The site on this acetyltransferase poses a problem of mixed chemistry. Acidic and basic side chains lie close together among exposed aromatic rings and backbone groups, so a residue that suits one neighbour may sit badly with the next.

Target sequence: MFLQHKGTNELVEILDMATLYDPCQKRVMGRSHAGEEMQEPESYLKFEMAFPSGESLPLCWIDPDYRVREKSGKELTYKG

Starting antibody Fv: VH: QVQLVQSGAEVKKPGASVKVSCKASGYTFTSHAIHWVRQAPGQGLEWMGYILIRSGLAKYNEKFKGKATMTSDTSASTAYMELSSLRSDDTAVYYCARELRRQLGFAYWGQGTTVTVSS VL: DIVMTQSPSTLSASVGDRVTITCKASQSVNKLLAWYQQKPGKAPKLLISDATKLQSGVPSRFSGSGSGTEFTLTISSLQPDDFATYFCQQGYDLPDTFGQGTKLEIK

Predicted structure:
């Protein structure tokens, strides 16, 4: 899976999908595809990533408390 | 040059509240989180939580739920942390901090705000 | 919560000594461990990210090693400027947690 870094528009290959889906983990290992050489894996902050379409990541990958927020009637959309 | 500048020291009585500010400059404020970390006198560091500036979504350490409220004002490039129902054991230095993007670590820290709660 | 335990709590050493500080995690944090230096009245300063990555402007006498549950910060030849308290920090699982600190004192 590829995600886009919102600050640089860099494409990042996600190396650990289980970590990506776990809201208790704020970082995910990824590899930048910004050049011709293979880049070293780095730990990226999920909340700085988006889908290549520009859509934000699902809140359930970012926020361990997303179910509590839904029940409280607080804002449920992640704009981030 | 990323810079975080915090509001000045506060002296409060038990039961009062306090609101600490953290003004950011040198980067795109809305693209990052601001973390809050406390240090009681002579003690270690405790992570209190973060606020995602763009969304306003805050994640708290369970220890500080109901004590701390994190907010921001994007037009002022400023994050806030309010502490309610102050007790003497809330006496500490409170830091705001920002992480590195591609590596773990708080590379940027405010100078700290000393909050003293005494009767 | 992941508990980070540092040893020793206090360390006395002389200029030129090789100094080692250990940090143990209660469960694996992979390589998501950082080291900080803090001097009295100052904010912490990030020294090492991702267990081993030296930060810009940090002297090369500082190095980090380890992964999983055991981590080491080493100062290869202690200098007068290195008097401080040192903290490790994990950011693998929320909440982020810090070790209790190691105070490095000069003899």
């Amino acid at each position: 899976m590829f995600l886009q870094h919102k600050g640089t528009n860099e494409l990042v290959e996600i190396l650990d999908m289980a970590t990506l889906y776990d809201p208790c983990q704020k970082r995910v290992m990824g590899r930048s595809h910004a050049g011709e050489e293979m880049q070293e894996p780095e730990s990226y902050l999920k909340f700085e990533m988006a889908f290549p379409s520009g859509e934000s990541l699902p809140l359930c990958w970012i926020d361990p408390d997303y179910r509590v927020r839904e029940k409280s009637g607080k804002e449920l959309t992640y704009k981030g | 040059q990323v810079q975080l500048v915090q509001s000045g020291a506060e002296v409060k009585k038990p039961g009062a509240s306090v609101k600490v500010s953290c003004k950011a400059s040198g980067y795109t404020f809305t693209s990052h989180a601001i973390h809050w970390v406390r240090q009681a006198p002579g003690q270690g560091l405790e992570w209190m939580g973060y606020i995602l500036i763009r969304s306003g979504l805050a994640k708290y350490n369970e220890k500080f739920k109901g004590k701390a409220t994190m907010t921001s004002d994007t037009s002022a490039s400023t994050a806030y942390m309010e502490l309610s129902s102050l007790r003497s054991d809330d006496t500490a230095v409170y830091y705001c901090a920002r992480e590195l993007r591609r590596q773990l670590g708080f590379a940027y820290w405010g100078q700290g705000t000393t909050v003293t709660v005494s009767s | 919560d992941i508990v980070m335990t540092q040893s020793p709590s206090t360390l006395s050493a002389s200029v030129g000594d090789r100094v080692t500080i250990t940090c143990k995690a209660s469960q694996s944090v992979n390589k998501l461990l950082a080291w900080y230096q803090q001097k009295p009245g100052k904010a912490p300063k990030l020294l090492i990210s991702d267990a081993t990555k030296l930060q810009s402007g940090v002297p090369s006498r500082f190095s980090g090693s380890g992964s999983g549950t055991e981590f080491t910060l080493t100062i290869s030849s202690l200098q007068p400027d290195d008097f401080a308290t040192y903290f490790c920090q994990q950011g693998y699982d929320l909440p982020d947690t810090f070790g209790q600190g190691t105070k490095l004192e000069i003899k």

Nothing here was measured: the structures were computed, and every binding outcome was inferred from them. Antibody residues carry H: (heavy chain) or L: (light chain) and are numbered sequentially along each chain. Target residues have no prefix. Each trial edited the template, meaning the best design up to that point.

## Trial 1: H:L104N + L:D93R

In the starting design, H:L104 in CDR-H3 only grazed K26, R27 and S43, while L:D93 in CDR-L3 lay near another acid, D22. The variant was predicted to bind much more tightly and became the template. L:R93 formed a salt bridge with D22 and rested against C24, whereas H:N104 stayed peripheral. Turning repulsion into attraction was a plausible cause, although neither edit was tested alone.

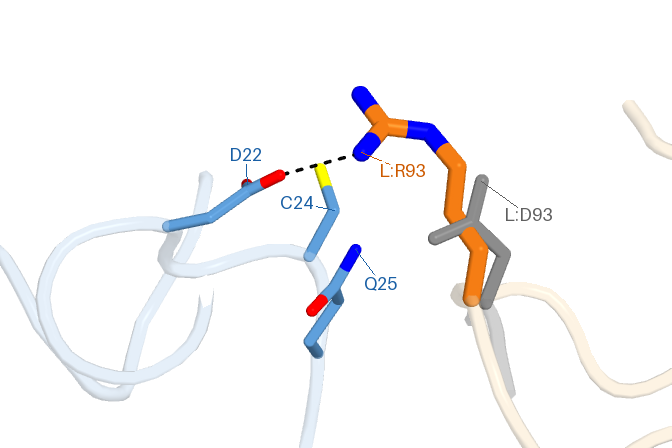
L:D93R beside D22, C24 and Q25, with the old side chain gray, the new one orange and target residues blue. Dashes in these pictures mark polar contacts in a single prediction; some don't hold up in repeat predictions, and the text doesn't count them.

## Trial 2: H:L57I + H:R101Y

H:L57 in CDR-H2 touched D63 and Y78. H:R101 in CDR-H3 formed a salt bridge with E48, and its backbone hydrogen-bonded to R27. Together the edits were predicted to boost binding, and both were kept. H:I57 now met R69. H:Y101 retained the R27 bond, lay against H5, Y44, E48 and M49, and added a backbone hydrogen bond with L45. Broad ring contact may have outweighed the lost salt bridge, though either edit could have contributed.

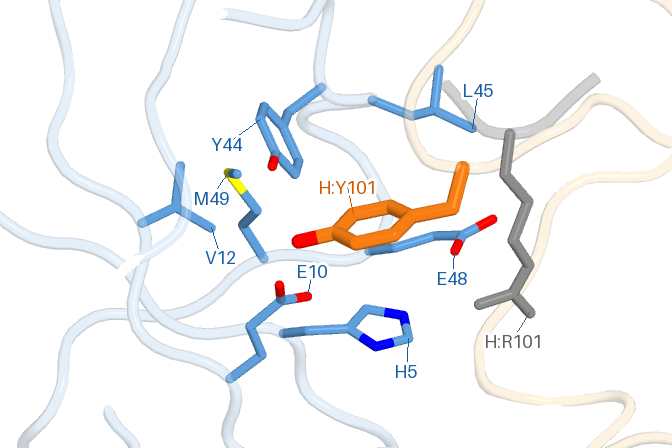
H:R101Y among H5, Y44, L45, E48 and M49.

## Trial 3: H:L52Q + H:R102P

H:L52 in CDR-H2 contacted F47 and Y78. H:R102 in CDR-H3 made salt bridges with E10 and E42, leaned on Y44 and shared a backbone hydrogen bond with S43. Predicted binding diminished sharply, and no reliable complex emerged. Proline lacks both the charge and a backbone NH, while glutamine brings polarity to an aromatic patch, so either could have been responsible.

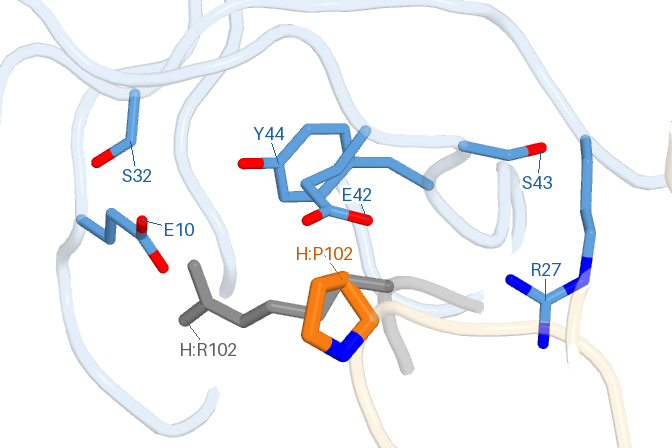
H:R102P with E10, E42, S43 and Y44.

## Trial 4: H:L52F + H:R54D

H:L52 lay against F47 and Y78, while nearby H:R54 touched K79 and G80 and sat close to the similarly charged K6. This variant was predicted to bind far more weakly. H:F52 kept only F47, and H:D54 scarcely reached K79. Lost packing may have cost more than relieving the repulsion gained.

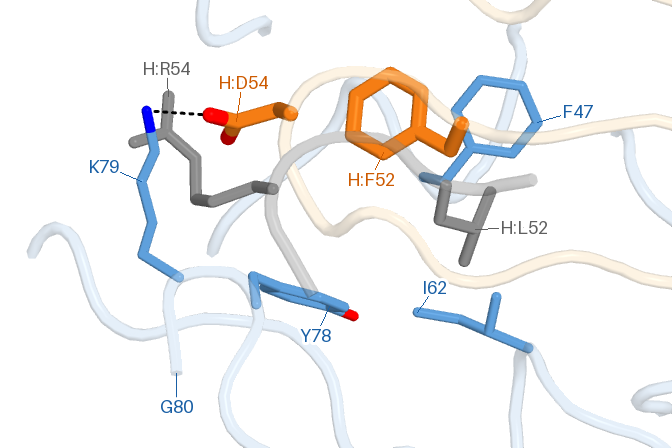
H:L52F + H:R54D near F47, Y78, K79 and G80.

## Trial 5: L:G91W + L:R93W

In CDR-L3, L:G91 just brushed K26, and L:R93 engaged D22 and C24. The pair was predicted to diminish binding greatly, leaving the antibody's placement uncertain. Crowding from the large rings and loss of the charge facing D22 were both possible causes.

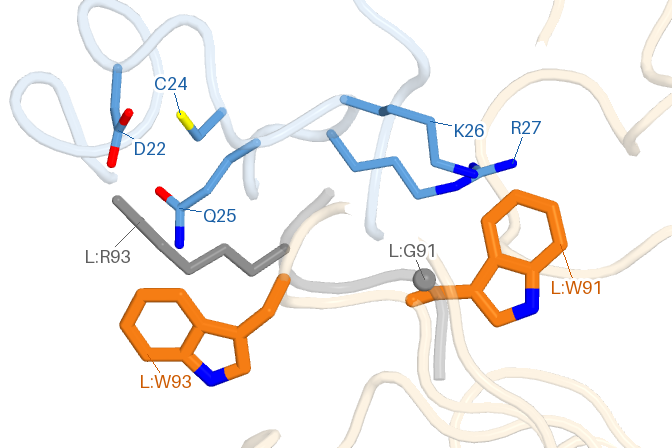
L:G91W + L:R93W laid onto the template's pose, near D22, C24, K26 and R27.

## Trial 6: H:L52Y + H:Y101R

H:L52 touched F47 and Y78, and H:Y101 spanned H5, Y44, E48 and M49. The resulting design was expected to bind more weakly. H:Y52 preserved both aromatic contacts. H:R101 recovered the E48 salt bridge but gave up the wider packing and the L45 bond, making the reversion the likelier cause.

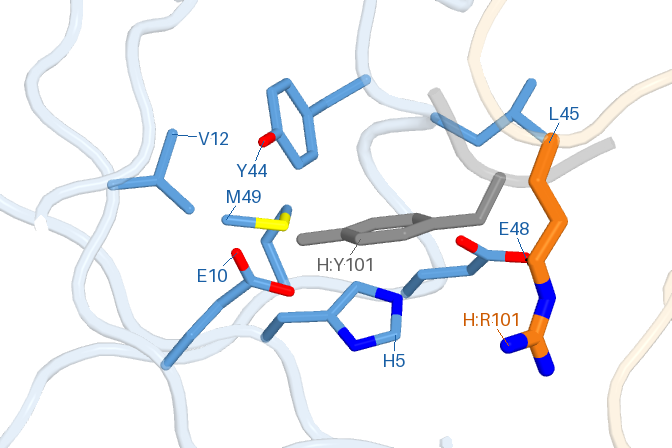
H:Y101R with H5, Y44, L45, E48 and M49.

## Trial 7: H:R102M + L:Y92F

H:R102 paired with E10 and E42, while L:Y92 in CDR-L3 touched and hydrogen-bonded to Q25. Much weaker binding was predicted, without a dependable structure. Both edits removed polar groups while roughly preserving size, suggesting that shape alone was insufficient at one or both positions.

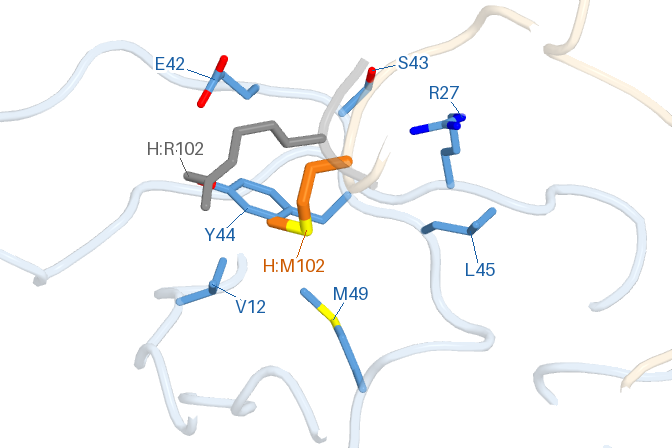
H:R102M superimposed on the template's pose, beside E42, S43 and Y44.

## Trial 8: L:G91W

L:G91, in marginal contact with K26, was now edited alone. The variant was predicted to bind far more weakly and could not be placed reliably. This tryptophan was therefore harmful even with L:R93 intact. The position probably lacked room for it, or needed glycine's backbone flexibility.

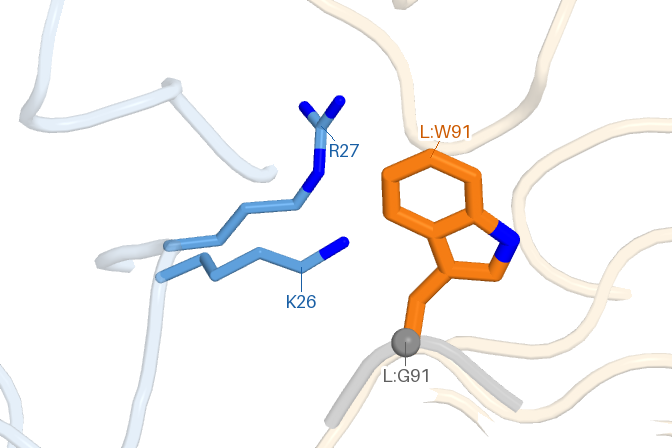
L:G91W laid onto the template's pose, next to K26 and R27.

## Trial 9: H:Q103S

H:Q103 in CDR-H3 hydrogen-bonded to E42 through its side chain, and to R27 and S43 through its backbone. Serine was predicted to boost binding and entered the template. It kept the backbone bonds and lost the one to E42, so the contacts did not explain the gain. A shorter side chain may have let the loop settle more easily.

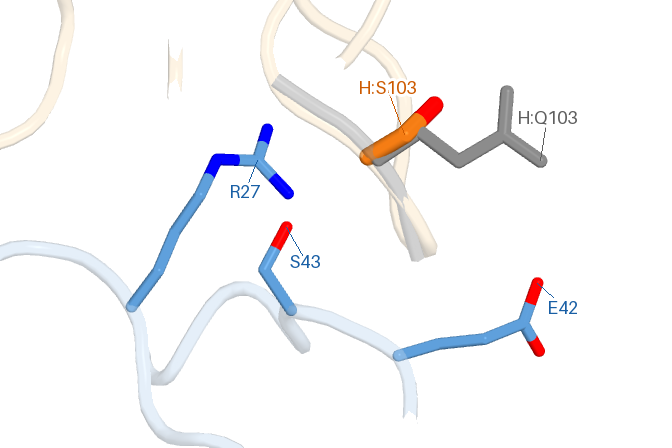
H:Q103S beside R27, E42 and S43.

## Trial 10: H:Y101R

In the new template, H:Y101 rested on H5, Y44 and E48 and bonded to the L45 backbone. Restoring arginine was predicted to diminish binding substantially. H:R101 gained a salt bridge with E48 and a hydrogen bond to H5, but lost Y44 and L45. This isolated edit suggested that aromatic packing and backbone pairing mattered more here than matching charge.

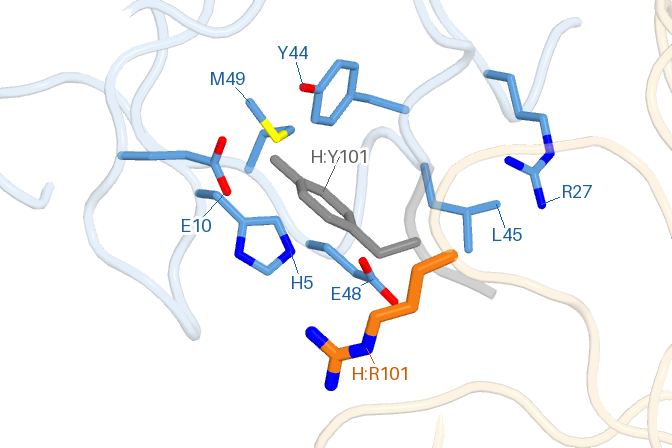
H:Y101R among H5, R27, Y44, L45 and E48.

## Trial 11: H:Y50L + H:S103N

H:Y50 in CDR-H2 lay against F47 and hydrogen-bonded to the I62 backbone. The H:S103 backbone bonded to R27 and S43. The variant was computed to bind much more weakly. H:L50 kept F47 but lost I62, and although H:N103 held its bonds, neighbouring H:R102 lost hydrogen bonds to S43 and Y44. Either disturbance could have mattered.

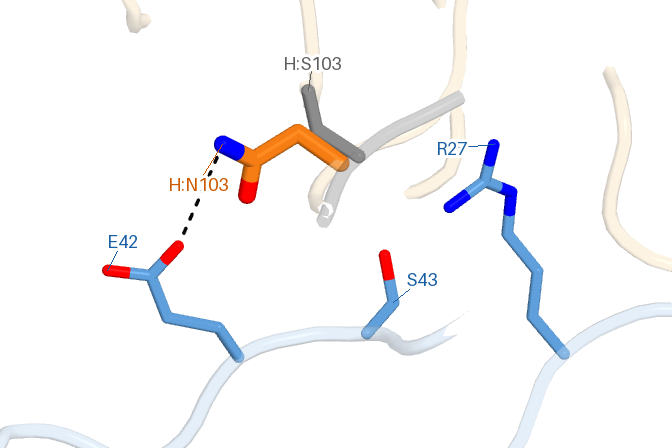
H:S103N with R27, E42 and S43.

## Trial 12: H:I57A

H:I57 by now contacted L59, in a target helix. With alanine there, the antibody was predicted to bind more weakly. H:A57 only skimmed R69, so a methyl group was probably too short to supply the same hydrophobic contact.

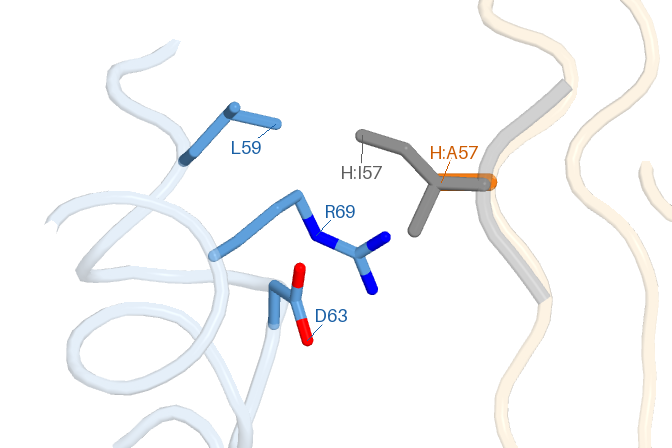
H:I57A near L59, D63 and R69.

## Trial 13: H:L52V + L:D96R

H:L52 touched F47, and L:D96 in CDR-L3 formed a salt bridge with K26. The edits greatly diminished predicted binding, and the modelled arrangement was unreliable. Arginine facing lysine likely introduced repulsion, though the shorter valine may also have contributed.

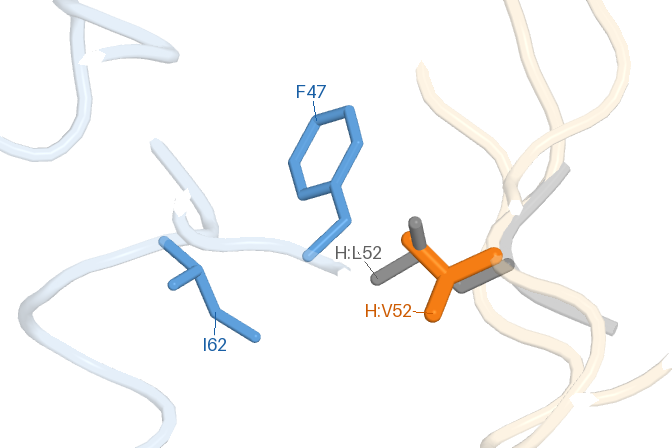
H:L52V overlaid on the template's pose, beside F47 and I62.

## Trial 14: H:Y50I

H:Y50 offered its ring to F47 and its hydroxyl to the I62 backbone. The isoleucine variant was predicted to bind far more weakly. It still touched F47 but could not make the hydrogen bond. H:A33 also lost F47, and H:K59 its salt bridge with D65, suggesting a wider shift.

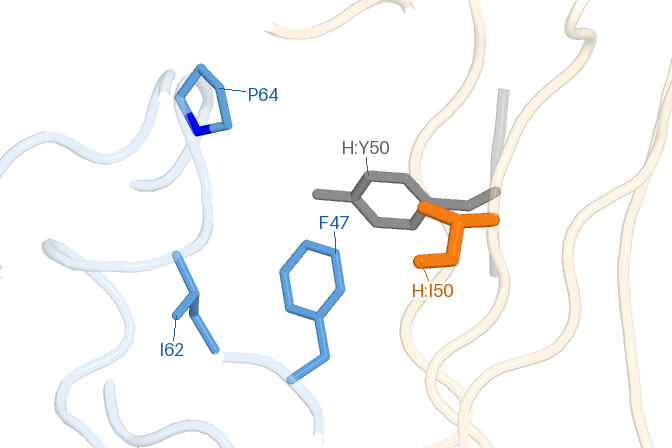
H:Y50I with F47, I62 and P64.

## Trial 15: H:A33Q + H:N104W

H:A33 in CDR-H1 sat against F47, while H:N104 hardly reached R27 and S43. Computed binding fell steeply, with no trustworthy complex to inspect. Both replacements were larger, so crowding at either position was plausible.

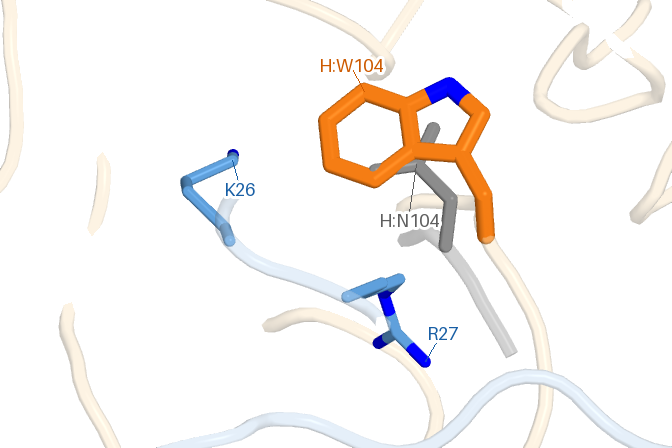
H:N104W near K26 and R27.

## Trial 16: H:Y50F

This edit removed only the hydroxyl of H:Y50, which bonded to I62, and retained the ring that met F47. It was predicted to diminish binding markedly. H:F50 lost the bond and merely grazed K26 and F47, while H:I57 lost L59. Since leucine and isoleucine also lacked that bond, the hydroxyl probably helped anchor this region.

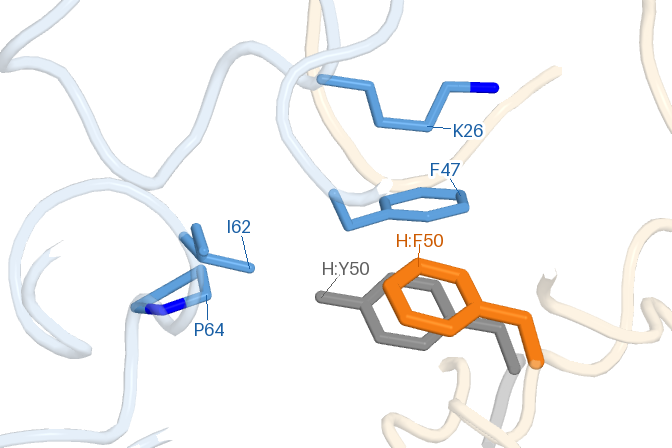
H:Y50F among K26, F47, I62 and P64.

## The best design

The template from trial 9 was best overall. It carried H:L57I + H:R101Y + H:Q103S + H:L104N + L:D93R and was predicted to bind much more tightly than the starting antibody, with a confidently modelled interface.

Final sequence: VH: QVQLVQSGAEVKKPGASVKVSCKASGYTFTSHAIHWVRQAPGQGLEWMGYILIRSGIAKYNEKFKGKATMTSDTSASTAYMELSSLRSDDTAVYYCARELYRSNGFAYWGQGTTVTVSS VL: DIVMTQSPSTLSASVGDRVTITCKASQSVNKLLAWYQQKPGKAPKLLISDATKLQSGVPSRFSGSGSGTEFTLTISSLQPDDFATYFCQQGYRLPDTFGQGTKLEIK

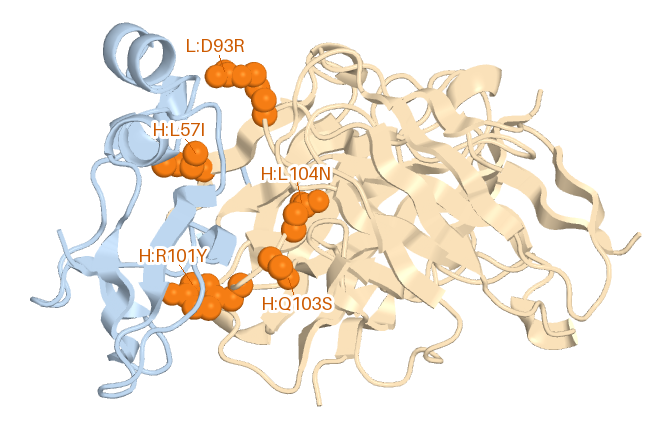
The whole final complex, with the target pale blue, the antibody pale orange and side chains that differ from the start as orange spheres.

## What the target wanted

The predictions most clearly favored tyrosine at H:50, bonding to the I62 backbone beside F47, and at H:101, covering H5, Y44 and E48. Single edits also favored isoleucine over alanine at H:57, serine over glutamine at H:103, and glycine over tryptophan at L:91.

Paired edits gave less direct support for complementary charges: L:R93 opposite D22, L:D96 opposite K26, and H:R102 opposite E10 and E42. They were also consistent with keeping leucine at H:52, tyrosine at L:92 and compact residues at H:33 and H:104. H:E99 paired with K26 and R27 but was never varied.

Overall, the predictions favored preserving the CDR-H3 backbone bonds to R27, S43 and L45. They argued against removing the H:Y50 hydroxyl, placing a bulky ring at L:91, or trading the broad contact of H:Y101 for a salt bridge.